The target was a DUF1934 domain-containing protein, possibly one domain of a longer chain.

Target sequence: MKIRMRNTIQFDEQLEVIDQLYDVEVHEKGDYSYLLFYNEEKEKVVIKFHGQELVMSRFSNPKTIMRFLKDSDSLAYIPTPMGMQEFIIQTNRYQVDGQKIELDYQLQNQEGHPFASYQLEITWG

Starting nanobody, numbered straight along the chain: QVQLQESGGGLVQAGGSLRLSCAASGTIRNAFFIGWYRQAPGKERELVASIFGGDIIDYADSVKGRFTISRDNAKNTVYLQMNSLKPEDTAVYYCAVSFHGDILSYLKNLYWGQGTQVTVSS

Predicted starting complex, target first:
């Protein structure tokens, strides 16, 4: 079973498309769905979601957690060699339809200055 | 695809200043991450200054107030102004850039320069 992660990234006046394919395990527990895969660095990635919320966890050292809420702002913690950087996530679109997730969001600094926009499409099967 | 070349290193007395340059073979306007790293003999490479997301600047505590990162997009060049240099700043200095804005993996695809030696004598 495969997961495809297609991310259209807008930074400044440029667009970049990153299209990645991984082997995935799919699990259901309670009201949540789980997508489990390993990235190119062989780190475990867990996407836990339902119709209103998605949490992406990367088991790096330290662990990266990005939380997306359909109708609210949330936080991303991005590890750097200088320590954890904290950014605000503004989710502009969150749709779950069958085995497809569409997630449009912006990253902002703590002063609310947006610096990057993402259109992430996740499909599996 | 992008090539980076550092220059401006050399031998300098403690308390002195140097300005490093990193010339890119193509545009850096769309670089999501720009960093200056250094590596002293027998030590791990460490990030000392960065520009993240276009305009978010950060410094390692050991250089804060003494080093300034900047760039000139028209010249495709990144700079590191190093003031009040100490013998502890002796290292090979590397510039690095990423054009990948994937927040989970942006550091994995760094383009690296070849490095320039900075030696600070007491």

Every structure here, and every verdict on whether a change strengthened, weakened or preserved binding, was computed, not measured.

Step 1 made two changes in CDR3, Asp102→Ser + Ser105→Gln. In the parent, here the starting design, Asp102 lay against the target's Ile18, while Ser105 had no steady contact with the target. The predicted effect on binding was unfavorable. The model gave no reliable placement for the new side chains, so the contacts could not explain the result, nor could the two changes be told apart.

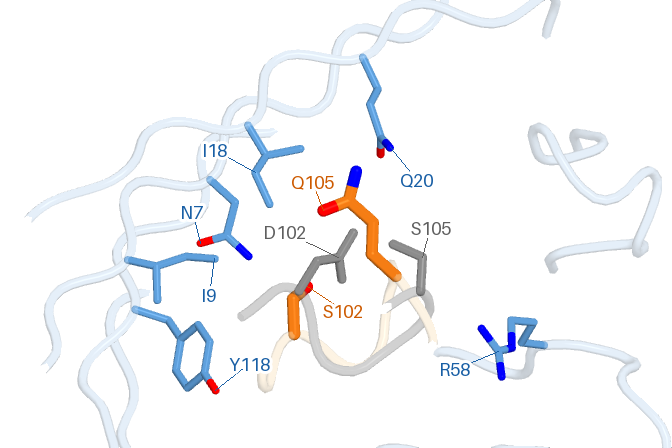
Close-up of Asp102→Ser and Ser105→Gln, with the old side chains in gray, the new ones in orange and target residues, including Ile18 and Arg58, in blue. The close-ups each come from a single predicted structure, whose polar contacts are dashed; the text goes by what most predictions agree on, which may be fewer bonds.

Step 2 tested Ala31→Gln in CDR1. Ala31 only grazed the target's Phe11. The changed design was expected to fall far behind the parent. Gln31 had no trustworthy position in the model. One plausible reason is that a longer, polar side chain suited the neighborhood of a phenylalanine poorly.

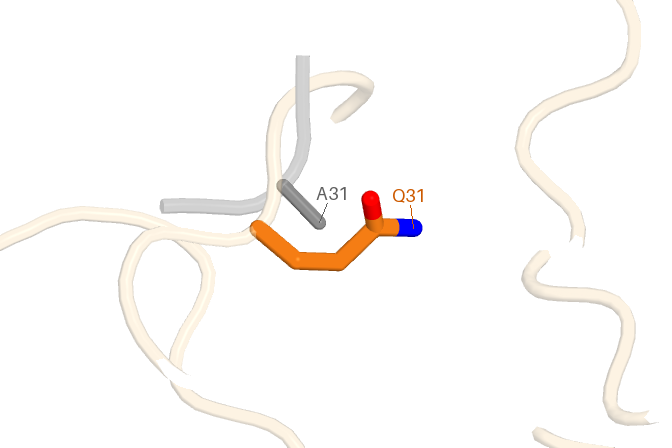
Close-up of Ala31→Gln, where no target residue is close enough to be drawn.

Step 3 combined Tyr59→Arg in CDR2 + Tyr106→Trp in CDR3. Both tyrosines sat at the edge of the contact, Tyr59 brushing the target's Met82 and Tyr106 its Thr80. The effect on affinity was predicted to be detrimental. Neither new residue was placed with confidence, so the cause stayed open, as did each change's share of it.

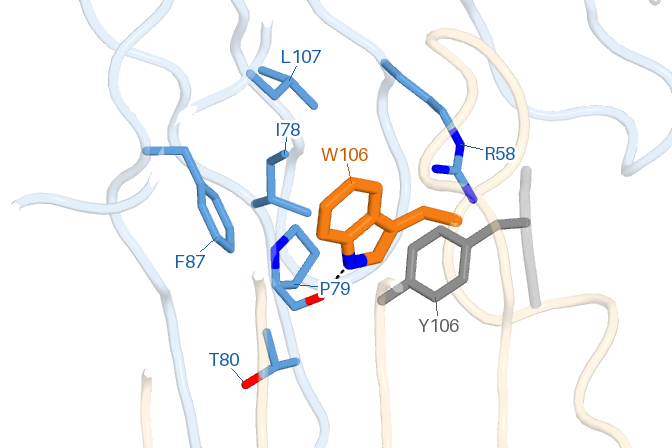
Close-up of Tyr106→Trp, with target residues including Pro79 and Thr80.

Step 4 changed one CDR3 residue, Leu104→Ala. The backbone of Leu104 hydrogen-bonded to the target's Arg58, and its side chain packed against Met66. The predicted effect on binding was favorable, so Ala104 was carried forward. Ala104 now rested on Arg58 itself, and the binder's Asn30 gained a hydrogen bond to the target's Gln14. The smaller side chain may have made it easier for the loop to settle beside the bulky arginine.

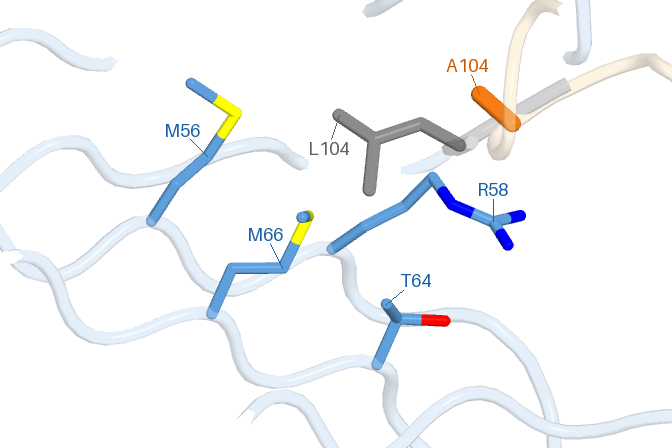
Close-up of Leu104→Ala, with target residues Met56, Arg58, Thr64 and Met66.

Step 5 paired Tyr59→His in CDR2 + His100→Thr in CDR3. Tyr59 still only skimmed Met82; His100 packed against the target's Glu16 and hydrogen-bonded to it. The new design was expected to come out far ahead of the parent, and both changes were kept. His59 skimmed Met82 just as the tyrosine had. Thr100 kept the hydrogen bond to Glu16 without the packing, and the Asn30 bond to Gln14 disappeared. These contacts do not account for so large a predicted gain, and the pair was never separated.

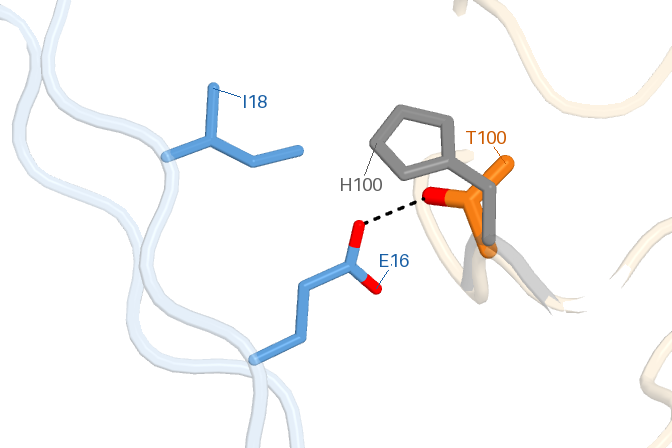
Close-up of His100→Thr, with target residues Glu16 and Ile18.

Step 6 tested Phe32→Gly in CDR1. Phe32 packed against two target phenylalanines, Phe11 and Phe115. The predicted effect on affinity was strongly detrimental. Gly32 scarcely reached either one, and the binder's Phe52 and Ile56 also lost their packing on Phe115. A new salt bridge from the binder's Lys108 to the target's Glu41 did not make up for this. The likely reason is the loss of a large aromatic side chain from a greasy patch.

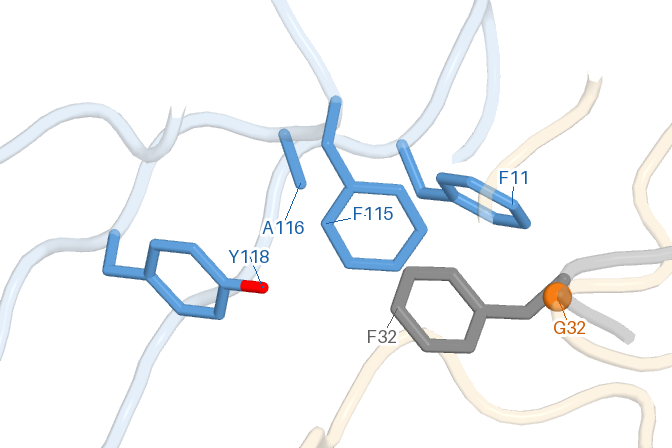
Close-up of Phe32→Gly, with target residues Phe11, Phe115, Ala116 and Tyr118.

Step 7 joined Gly53→Glu in CDR2 + Leu107→Phe in CDR3. Gly53 passed close to the target's Phe11 and Phe115, and Leu107 packed on Pro81. The predicted effect on binding was unfavorable. Glu53 packed on Phe87 and Phe115 and hydrogen-bonded to Tyr118, while Phe107 covered Thr80 and Pro81. Yet the binder's Phe32 let go of Phe11, and its Phe52 let go of Phe115. Perhaps the new contacts cost more in established aromatic packing than they returned; which change was to blame is unknown.

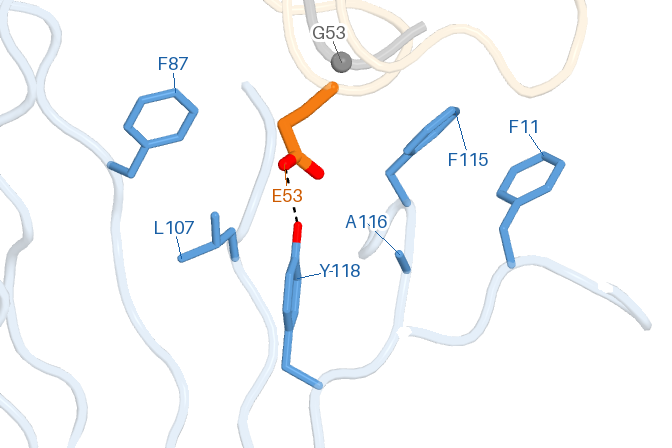
Close-up of Gly53→Glu, with target residues including Phe87, Phe115 and Tyr118.

Step 8 returned to position 102 with Asp102→Tyr. The aspartate still lay against the target's Ile18. The changed design was expected to land far behind the parent. Tyr102 made many contacts, packing on Arg58, Thr64, Met66 and Ile78 and hydrogen-bonding to Thr64, but the whole binder shifted to allow it. The side chain was probably too large for the parent's arrangement, a reminder that more contacts need not mean better predicted binding.

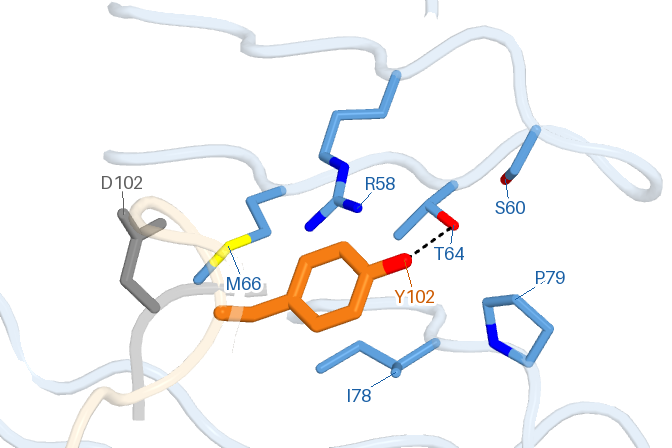
Close-up of Asp102→Tyr, with the old binder laid onto the new pose and target residues including Arg58, Thr64 and Ile78.

Step 9 combined Arg29→Ser in CDR1 + Gly101→Asn in CDR3. Arg29 formed a salt bridge with the target's Asp12, and the backbone of Gly101 hydrogen-bonded to Glu16 and Tyr118. The effect on affinity was predicted to be severely detrimental. Ser29 merely brushed Asp12. Asn101 kept the backbone bonds and added packing on Phe11, but the binder's Phe32 lost Phe11, and its Phe52 and Ile56 lost Phe115. Losing a positive charge opposite an acidic residue may have contributed, though the pair does not isolate it.

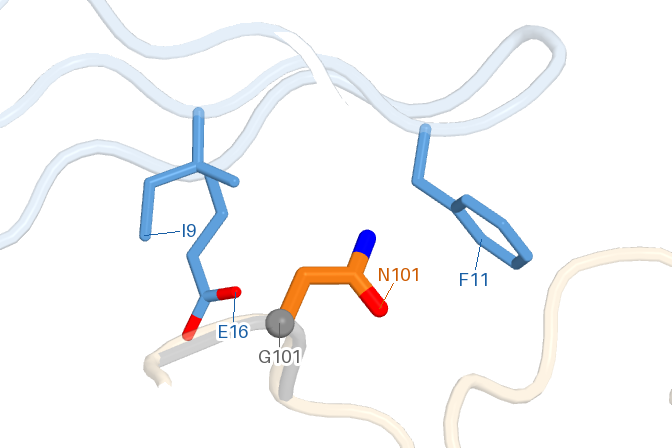
Close-up of Gly101→Asn, with target residues Ile9, Phe11 and Glu16.

Step 10 made two changes in CDR2, Ser50→Tyr + Asp58→Leu. Ser50 just touched the target's Met82, and Asp58 packed on the same methionine. The predicted effect on binding was favorable, and both changes joined the parent. Tyr50 packed on Thr80, Pro81 and Met82 and hydrogen-bonded to Thr80; Leu58 stayed on Met82. Larger, less polar surface probably suited the proline and methionine, though either change might have done most of the work.

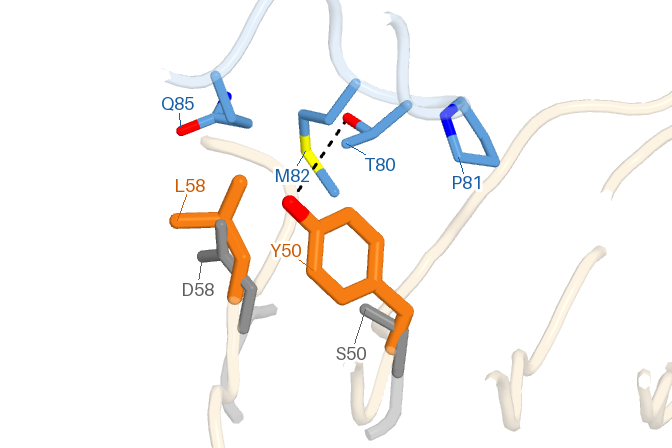
Close-up of Ser50→Tyr and Asp58→Leu, with target residues Thr80, Pro81, Met82 and Gln85.

Step 11 joined Phe32→Leu in CDR1 + Ala104→Glu in CDR3. Phe32 packed on the target's Phe11 and Phe115, and Ala104 on Arg58. The pair was expected to come out far behind the parent. Leu32 held Phe115 but lost Phe11. Glu104 formed a salt bridge with Arg58, yet the binder's Ile103 gave up its own backbone hydrogen bond to that arginine. The added charge pair evidently did not offset the losses in the prediction, whichever change caused them.

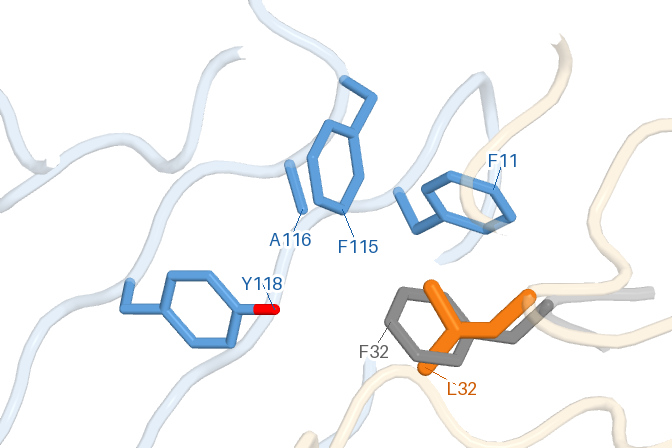
Close-up of Phe32→Leu, with target residues Phe11, Phe115, Ala116 and Tyr118.

Step 12 combined Phe33→His in CDR1 + Thr100→Asp in CDR3. Phe33 packed on the target's Pro81, and Thr100 hydrogen-bonded to Glu16. The effect on affinity was predicted to be strongly detrimental. No dependable pose emerged to show why. Asp100 would place a negative charge near the negative Glu16, one possible reason, but His33 was changed alongside it.

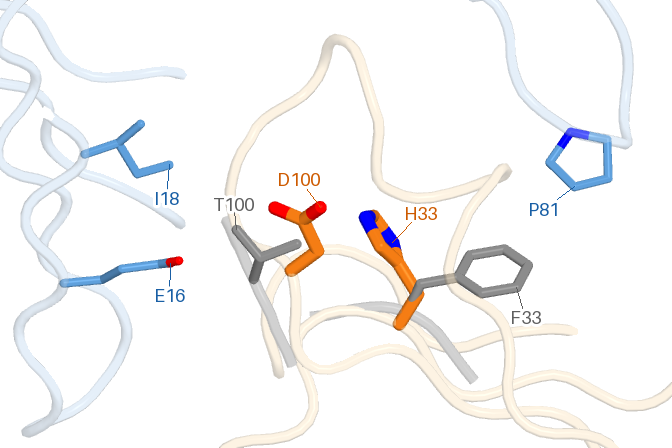
Close-up of Phe33→His and Thr100→Asp, with target residues Glu16, Ile18 and Pro81.

Step 13 tested Phe32→Tyr alone. The phenylalanine was still packed on the target's Phe11 and Phe115. The predicted effect on binding was highly unfavorable. Tyr32 moved onto Ile9, Phe11 and Ala116 and lost Phe115. Elsewhere, the binder's Tyr50 released Thr80, and Ile103 lost its backbone bond to Arg58. The extra hydroxyl probably sat poorly in greasy surroundings, so aromaticity alone did not suffice.

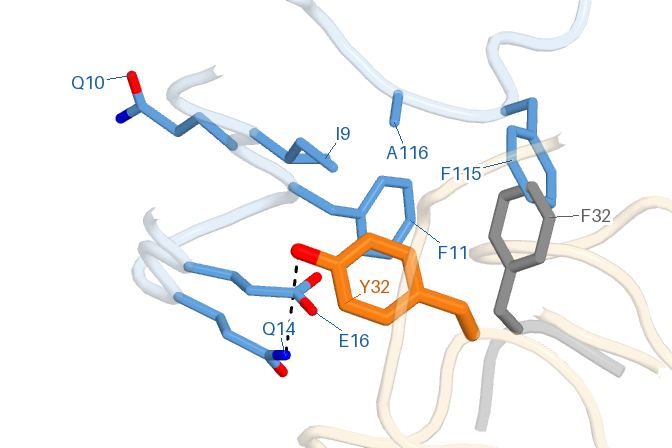
Close-up of Phe32→Tyr, with target residues including Ile9, Phe11, Phe115 and Ala116.

Step 14 tested Ile56→Met in CDR2. Ile56 packed on the target's Phe87, Asn109 and Phe115. The changed design was expected to finish level with the parent, which stayed as it was. Met56 packed on the same three residues, plausibly because both side chains are greasy and of similar size.

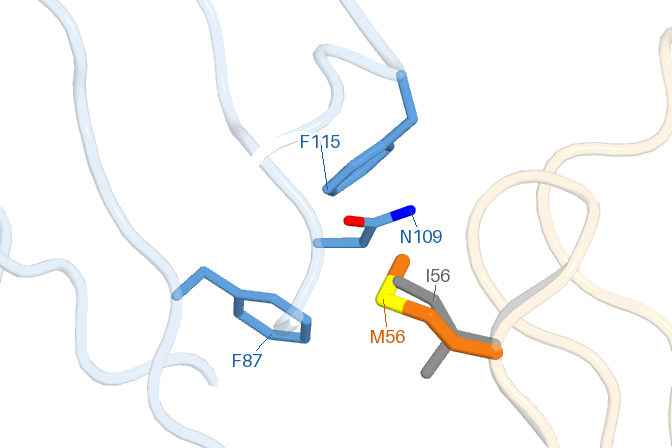
Close-up of Ile56→Met, with target residues Phe87, Asn109 and Phe115.

Step 15 tested Phe52→Leu, also in CDR2. Phe52 packed on the target's Phe87 and Phe115. The effect on affinity was predicted to be detrimental. Leu52 kept Phe87 but lost Phe115, probably because it offers less surface than an aromatic ring.

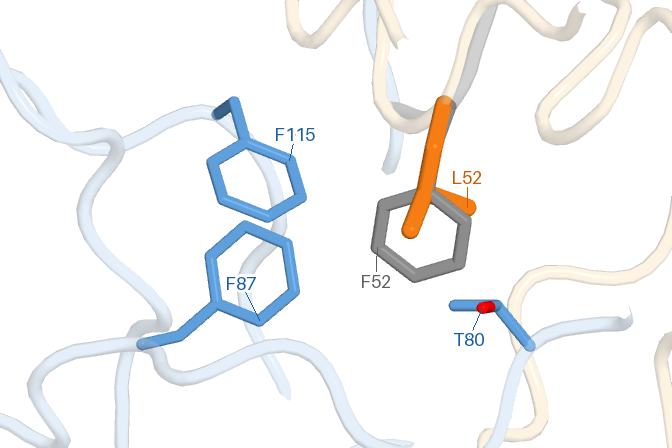
Close-up of Phe52→Leu, with target residues Thr80, Phe87 and Phe115.

Step 16 made two CDR3 changes, Phe99→Ile + Tyr106→Arg. Phe99 lightly touched the target's Glu16, while the side chain of Tyr106 hydrogen-bonded to the backbone of Pro79. The predicted effect on binding was very unfavorable. With neither new residue placed reliably, the model offered no explanation and no way to divide the blame.

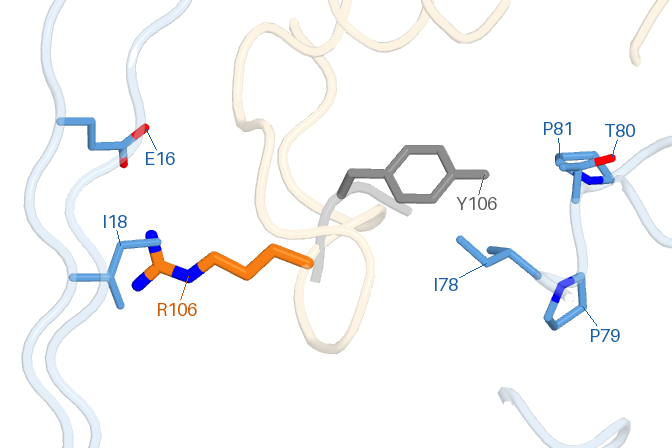
Close-up of Tyr106→Arg, with target residues including Pro79, Thr80 and Pro81.

Step 17 combined Ala31→Gln in CDR1 + Gly54→Phe in CDR2. Both old residues came only marginally close to the target's Phe11. The pair was expected to end up far behind the parent. Neither new side chain could be located with confidence. Ala31→Gln had carried a similar penalty alone in the starting design, so it may account for much of this one; Gly54→Phe remained unjudged.

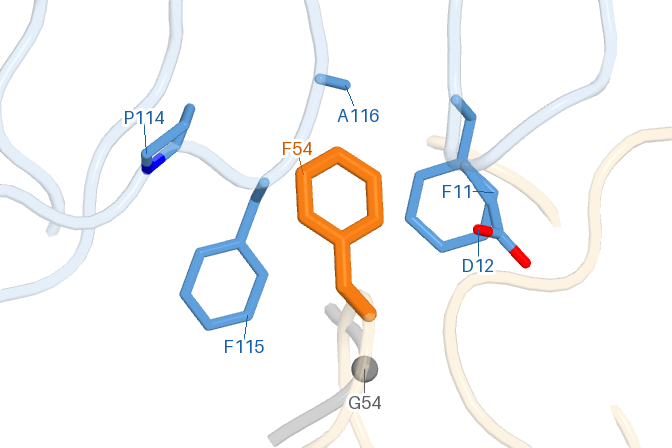
Close-up of Gly54→Phe, with target residues including Phe11, Asp12 and Phe115.

Step 18 made two CDR3 changes, Ala104→Leu + Leu107→Tyr. Ala104 packed on the target's Arg58, and Leu107 on Thr80 and Pro81. The effect on affinity was predicted to be heavily detrimental. Leu104 packed on Arg58 and Thr64, and Tyr107 hydrogen-bonded to Arg58. Meanwhile the binder's Tyr50 lost its hydrogen bond to Thr80 and its packing on Pro81. Crowding around Arg58 is a possible reason, though the changes were not separated.

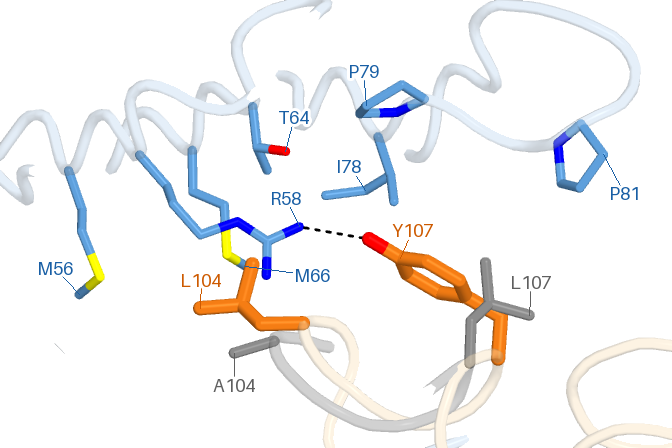
Close-up of Ala104→Leu and Leu107→Tyr, with target residues including Arg58, Thr64 and Pro81.

The best design overall was therefore the parent from step 10, carrying Ser50→Tyr, Asp58→Leu, Tyr59→His, His100→Thr and Leu104→Ala. It was predicted to bind far better than the starting nanobody.

Best design: QVQLQESGGGLVQAGGSLRLSCAASGTIRNAFFIGWYRQAPGKERELVAYIFGGDIILHADSVKGRFTISRDNAKNTVYLQMNSLKPEDTAVYYCAVSFTGDIASYLKNLYWGQGTQVTVSS

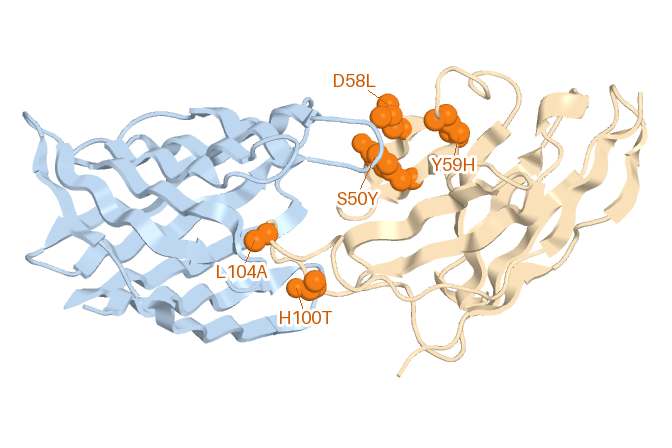
The whole final complex, with the target in pale blue, the binder in pale orange and the side chains that differ from the start as orange spheres.

What does this target want from a binder? The predictions favor aromatic, greasy side chains against its Phe11, Phe87 and Phe115. Position 32 should stay phenylalanine: glycine and tyrosine each failed alone, and leucine failed in a pair. Position 52 also favors phenylalanine over leucine, while position 56 accepts isoleucine or methionine. Over Thr80, Pro81 and Met82, Tyr50 and Leu58 were favored as a pair. Near Arg58, alanine at 104 beat leucine in a direct test; leucine and glutamate later did poorly there, but only in pairs. Thr100 keeps a polar link to Glu16, although its own share of the gain is unknown, and an acidic residue there looks risky. Keep Ala31 small, and avoid tyrosine at 102. Keeping Arg29 opposite Asp12, Gly101, Tyr106 and Leu107 is the cautious choice, since their replacements were tested only in pairs. Above all, avoid buying a new contact by disturbing the phenylalanine packing.